Researcher: The binder covers a patch of loops, with a little strand and helix, on a U-box domain-containing protein from Emiliania huxleyi.

The target sequence is SAEEDGSGQVREAGEAQEASPLPEPPEIFVCPITQELMQDPVMATDGHTYERHAVERWFATRLTSPKTGAALDLALLLPNHAMRHQIIEWREAHGWK

The starting minibinder is MDEYSDEEIERILKRLAKFLARLGLSDRVREIFRIVFMFIFSQYAEENPGEDIDTVADIAFEEFVEYVKEAEQ

The two are predicted to dock like this:
Amino acid sequence: SAEEDGSGQVREAGEAQEASPLPEPPEIFVCPITQELMQDPVMATDGHTYERHAVERWFATRLTSPKTGAALDLALLLPNHAMRHQIIEWREAHGWK
Amino acid sequence: MDEYSDEEIERILKRLAKFLARLGLSDRVREIFRIVFMFIFSQYAEENPGEDIDTVADIAFEEFVEYVKEAEQ
Repeated sequence: SAEEDGSGQVREAGEAQEASPLPEPPEIFVCPITQELMQDPVMATDGHTYERHAVERWFATRLTSPKTGAALDLALLLPNHAMRHQIIEWREAHGWK
Repeated sequence: MDEYSDEEIERILKRLAKFLARLGLSDRVREIFRIVFMFIFSQYAEENPGEDIDTVADIAFEEFVEYVKEAEQ
């Protein structure tokens, strides 16, 4: 398995400082590219789900998995309706705008 | 969750295999499209509990074909 050493330091001093008064969403609902709760989750052919506009922008420059870096054969994006519904339910249950 | 029999699922998968065989795809791309179809099919099955499998498959296949056409562009 590959390992990476390109960025050995990411010690950000900010700790536990919330940027939002709302509760943190589950990681599975957060786009790996934008690091924000997804509004339009789409699955790429790497099996991972991303925010549509973010992965479209990514694919405009390179056809690789944003999560793993692996080359992809197709730029196809499929709406992830189940996750979209789960995110909507989570937002409503937690008062997220 | 759907409750389709293995025989019913196999029939739908054979229909897909025949369609993909006509496209001259590499084994790798064919496998990707199989995964894509099953993803679409599963979402429609989940959204339409109790619907007969052929109806769900027809809807899923219609959408799937659009993605195949887009990928060939």

Modeller: That patch runs from Asp73 across Leu74, Leu76 and Leu78 to Pro79 through Ala82, and includes Met43 and Thr45. The binder meets it mainly with helix 2. All structures and binding changes here are computed, with no measurement to confirm them.

Researcher: What does Q43N do to the binder?

Modeller: Predicted binding is much weaker. The binder's Gln43, in helix 2, hydrogen-bonds to the backbone of target Pro79, His81 and Ala82 and rests against His81. Asparagine keeps the amide but is one carbon shorter, probably too short to reach, and the mutant cannot be placed reliably.

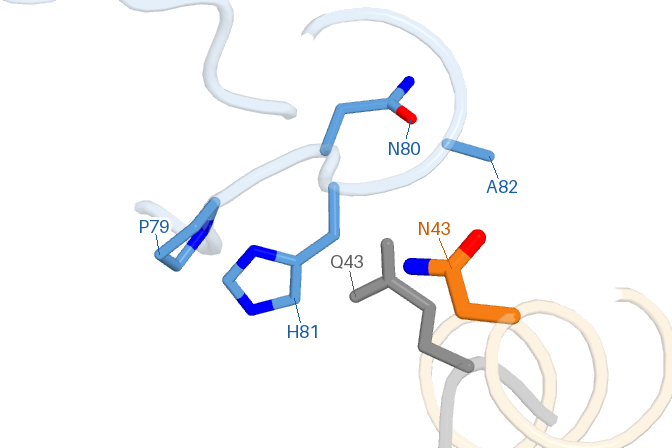
Q43N beside target Pro79 to Ala82, with the old side chain gray, the new one orange and target residues blue. Each close-up shows one of several predicted models, with close polar atoms joined by dashes; the text goes by what most predictions agree on, which may be fewer bonds.

Researcher: And M38I+E70K?

Modeller: The pair weakens predicted binding. Position 38 in helix 2 makes no lasting target contact with either side chain. Glu70 in helix 3 grazes target Leu76, and lysine loses that touch. Such small differences don't identify a cause.

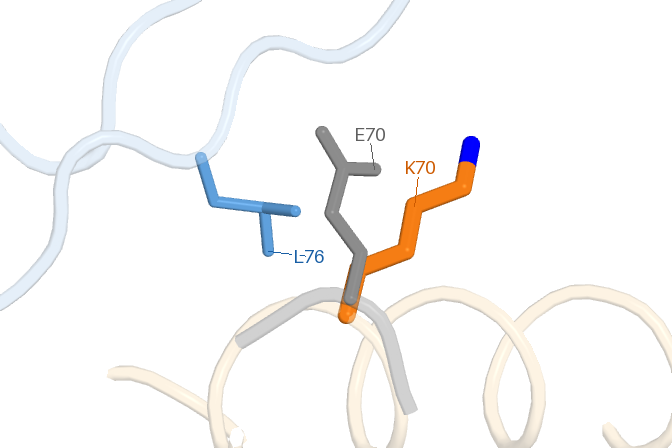
E70K near target Leu76.

Researcher: What about F39V+Q43N?

Modeller: Predicted binding is far weaker, with no dependable pose. The binder's Phe39, in helix 2, lies against target Met43, Leu78 and Asn80, a space valine would probably underfill. But Q43N is very damaging alone, so valine's share is unknown.

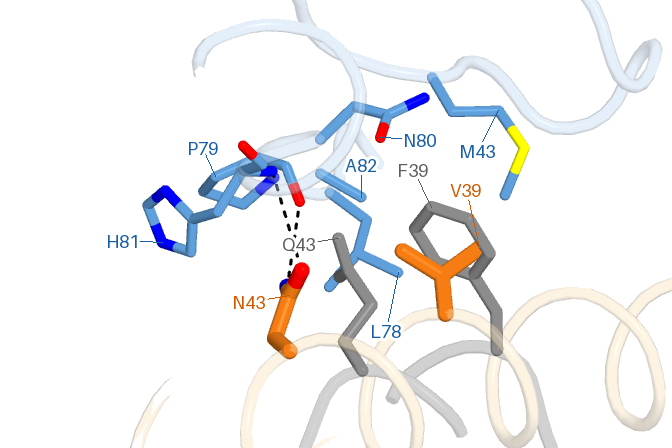
F39V+Q43N with target Met43 and Leu78 to Ala82.

Researcher: How does Y67Q fare?

Modeller: It gives weaker predicted binding. Tyr67 in helix 3 covers target Leu76 and Leu78. Glutamine keeps Leu78 and gains Pro79 but lets go of Leu76, suggesting that a broad ring suits these leucines better than a slim polar chain.

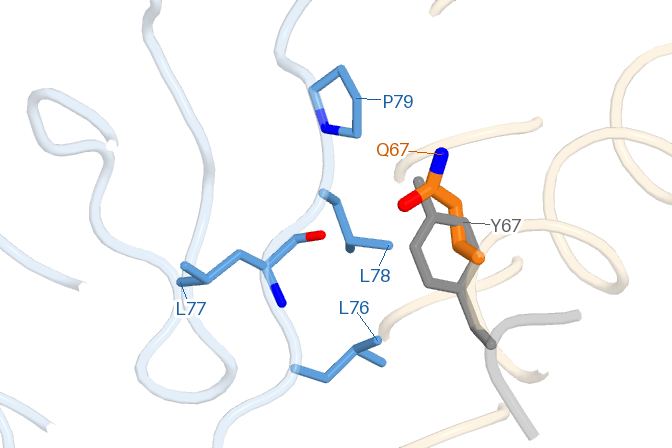
Y67Q with target Leu76 to Pro79.

Researcher: What happens with R28F?

Modeller: Predicted binding becomes much weaker. Arg28 in helix 2 leans on target Asp73 and forms a salt bridge with it. Phenylalanine offers that carboxylate neither charge nor a hydrogen bond, which may be why the complex becomes uncertain.

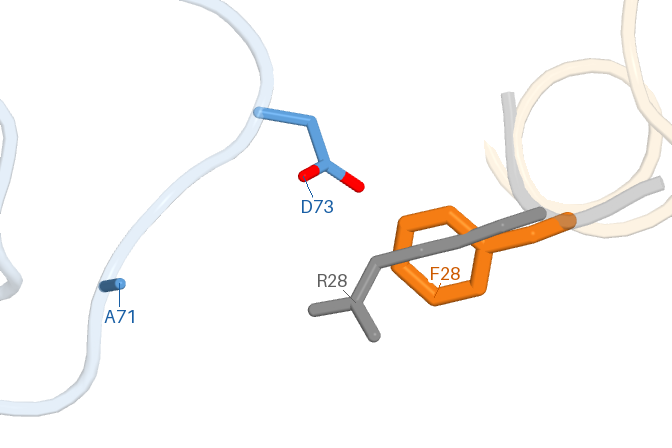
R28F laid onto the parent's pose, near target Ala71 and Asp73.

Researcher: And Q43L+E46Y?

Modeller: This mutant's predicted binding is far weaker, and its placement is unreliable. Leucine's side chain cannot make Gln43's hydrogen bonds to the target backbone. Glu46, further along helix 2, only brushes target Ala82, so I suspect Q43L, though the two aren't separated.

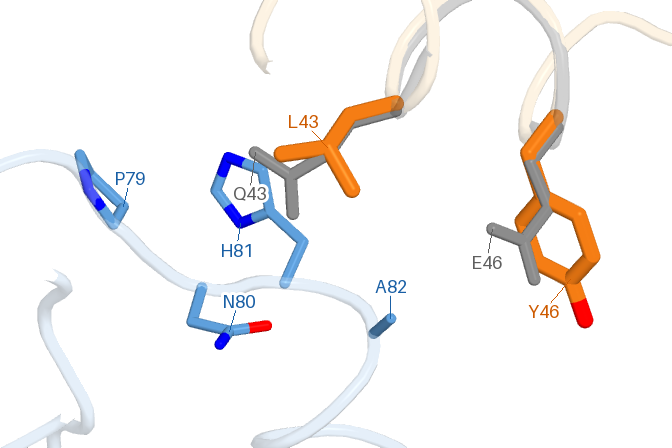
Q43L+E46Y laid onto the parent's pose, beside target Pro79 to Ala82.

Researcher: What does V36K do?

Modeller: It leaves predicted binding much weaker. Val36 in helix 2 sits against target Leu78. Lysine would push a long, charged chain into that hydrophobic contact, a plausible reason why no trustworthy pose emerges.

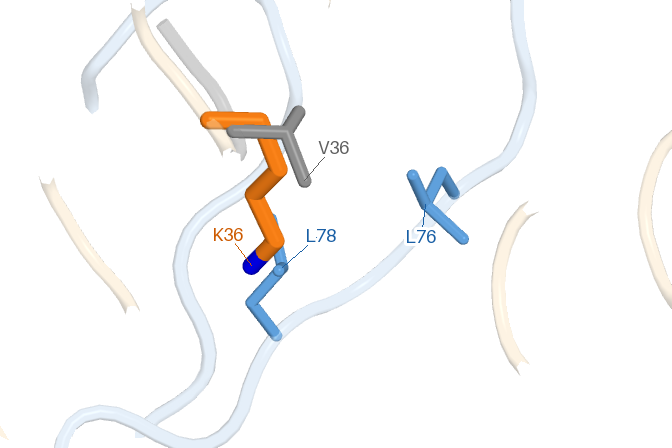
V36K laid onto the parent's pose, near target Leu76 and Leu78.

Researcher: What about F39Y?

Modeller: Far weaker binding is predicted, with no settled arrangement. Tyrosine adds only a hydroxyl, so the space by target Met43, Leu78 and Asn80 may lack room or a hydrogen-bond partner for it.

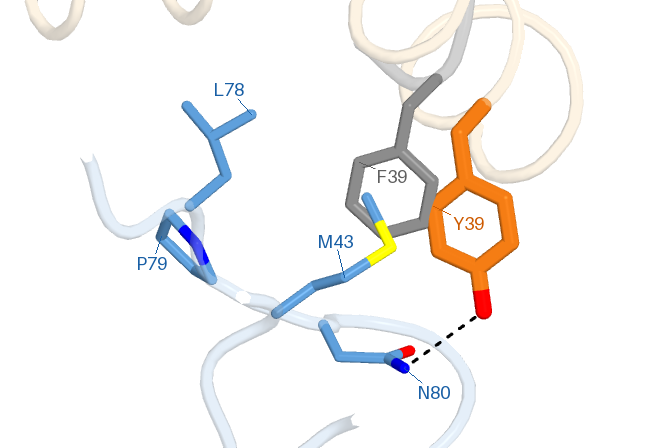
F39Y with target Met43, Leu78, Pro79 and Asn80.

Researcher: And Q43K?

Modeller: Predicted binding is much weaker, and the binder's position is unresolved. Lysine has length and can donate hydrogen bonds, but unlike glutamine's amide it cannot accept them, which the target backbone may require.

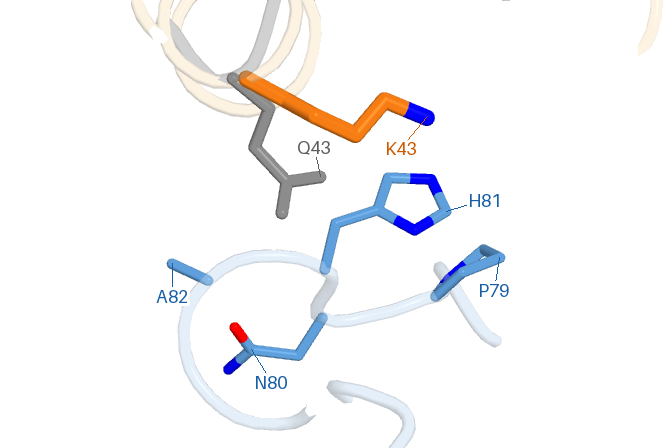
Q43K laid onto the parent's pose, beside target Pro79 to Ala82.

Researcher: How about R28H?

Modeller: Predicted binding is weaker, though less so than with phenylalanine. Histidine still touches target Asp73, with a hydrogen bond replacing the salt bridge, and the binder's Gln43 stops resting against target His81. A polar partner seems to serve Asp73 partly, and a positive one better.

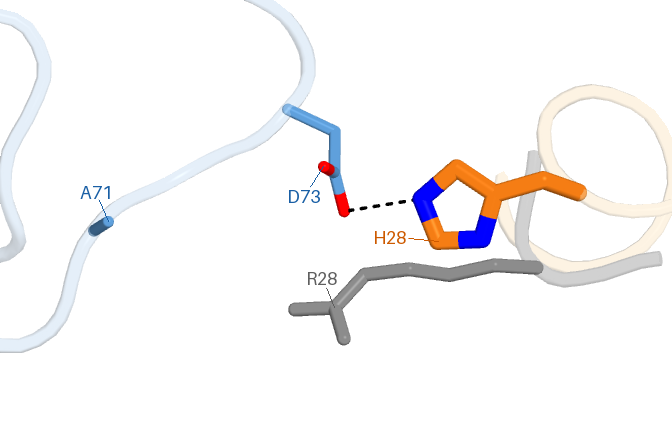
R28H near target Ala71 and Asp73.

Researcher: What does I35N do?

Modeller: Predicted binding is stronger, and this mutant becomes the parent sequence. Neither isoleucine nor asparagine at this helix 2 position keeps contact with the target, so the contacts don't explain the gain.

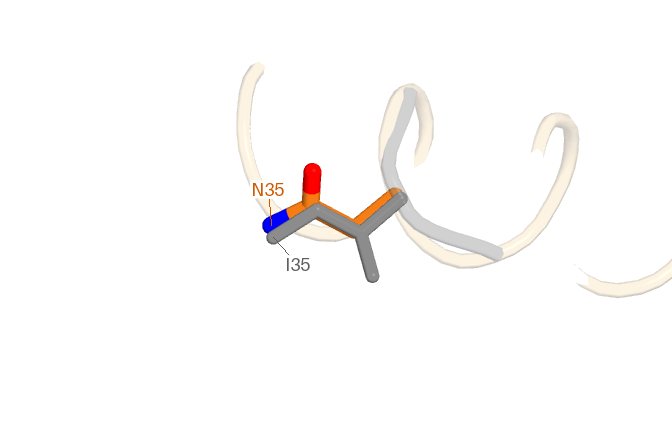
I35N, with no target residue close enough to draw.

Researcher: On that parent, what about Q43N+V56I?

Modeller: Together they make predicted binding far weaker. Here the binder's Gln43 hydrogen-bonds to the backbone of target Pro79 and His81, whereas asparagine merely skims Pro79 through Ala82, consistent with too short a reach. Position 56 in helix 3 has no persistent target contact before or after.

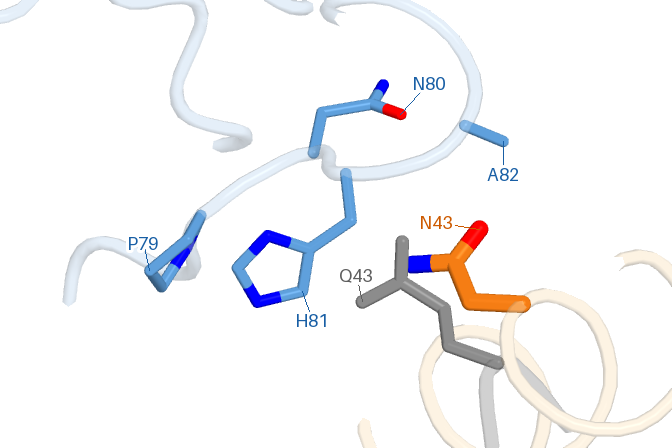
Q43N beside target Pro79 to Ala82.

Researcher: And Q43N alone on that parent?

Modeller: Predicted binding is again much weaker, now without a credible pose. Giving up glutamine's backbone hydrogen bonds appears costly even with Asn35 present, and V56I isn't needed for a large loss.

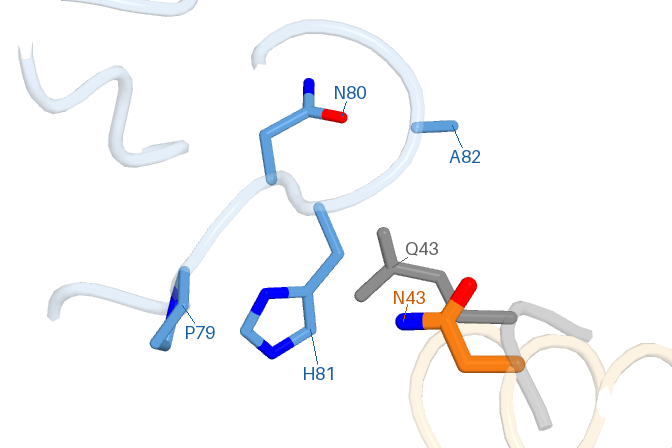
Q43N with target Pro79, Asn80, His81 and Ala82.

Researcher: What happens with V36F+F39V?

Modeller: The swap makes predicted binding far weaker and the docking uncertain. Both original binder residues touch target Leu78. Moving the ring a helical turn might crowd position 36 while leaving a gap by target Met43, but neither mutation is isolated.

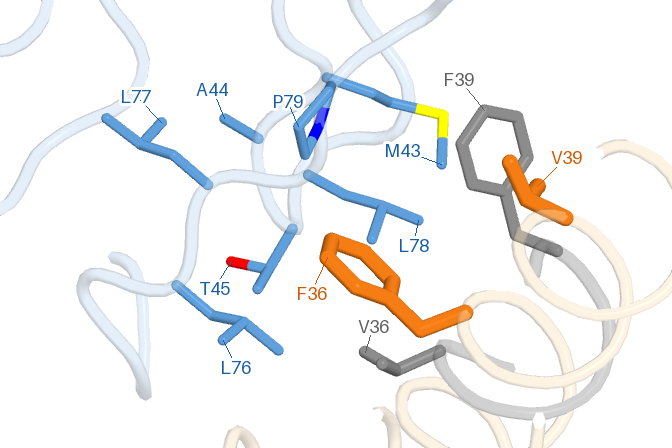
V36F+F39V with target Met43 to Thr45 and Leu76 to Pro79.

Researcher: How does Q43M fare?

Modeller: Its predicted binding is much weaker, with no convincing placement. Methionine roughly matches glutamine's length but lacks the amide. Taken with the other replacements, this suggests the target backbone needs both the reach and the amide.

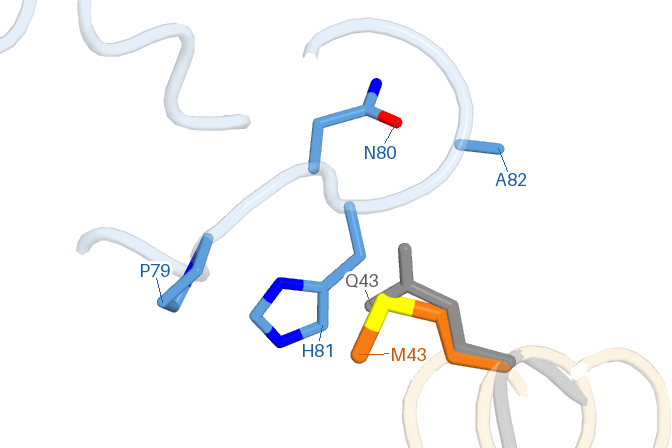
Q43M laid onto the parent's pose, beside target Pro79 to Ala82.

Researcher: And V36W?

Modeller: Predicted binding turns far weaker, and the complex is poorly defined. Tryptophan is hydrophobic but much bulkier than valine. Like lysine, it may not fit the space against target Leu78.

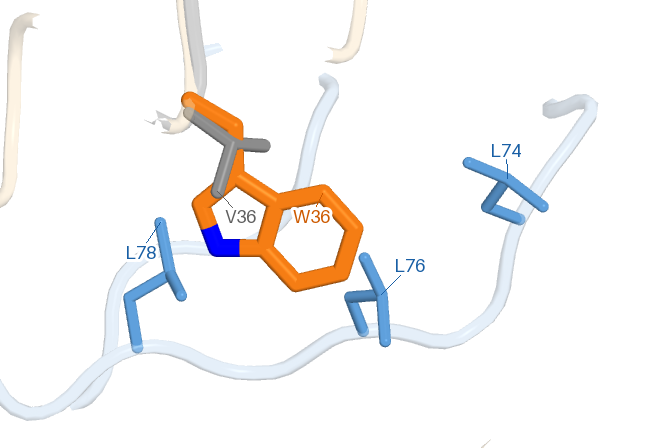
V36W laid onto the parent's pose, near target Leu74, Leu76 and Leu78.

Researcher: What about E46L+E72M?

Modeller: Stronger binding is predicted, and both mutations are kept. In the parent sequence, neither glutamate holds a contact with the target. The binder's Leu46 now lightly touches target Ala82, while Met72 in helix 3 stays out of contact. The pair removes negative charge and adds a faint nonpolar touch, but the contacts explain little, and neither mutation can claim the credit.

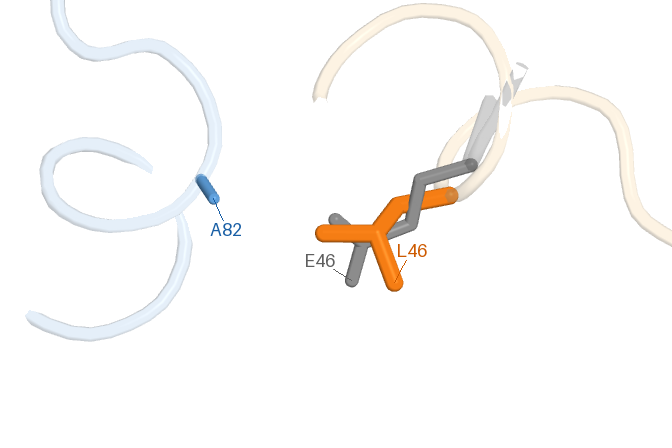
E46L near target Ala82.

Researcher: Which design comes out best overall?

Modeller: The one carrying I35N+E46L+E72M, with much stronger predicted binding than the start and a confidently modelled interface.

Its sequence is MDEYSDEEIERILKRLAKFLARLGLSDRVREIFRNVFMFIFSQYALENPGEDIDTVADIAFEEFVEYVKEAMQ

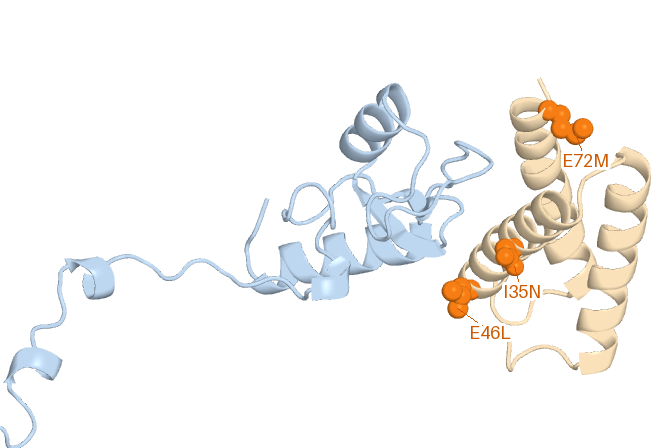
The whole final complex, with the target pale blue, the binder pale orange and side chains that differ from the start as orange spheres.

Researcher: So what does this target want from a binder?

Modeller: The predictions favor polar anchors on either side of a snug hydrophobic middle. At one end, the binder's Arg28 supplies a positive charge for target Asp73. At the other, Gln43 offers an amide long enough to reach the backbone of target Pro79, His81 and Ala82.

Between them, they favor compact Val36 against target Leu78, Phe39's plain ring against Met43, Leu78 and Asn80, and Tyr67's broad ring over Leu76 and Leu78. In the final model, the binder's Ile32 also meets target Thr45 and Asp73, its Phe33 meets Leu74, and its Ala71 meets Leu76, though no mutant probes those positions.

The predictions argue against losing the charge at binder position 28, adding bulk or charge at 36, adding a hydroxyl at 39, shortening or removing the amide at 43, and trading the ring at 67 for glutamine. The predicted gains come from positions that touch the target little or not at all, so the favored approach is to keep the central contacts and vary their surroundings.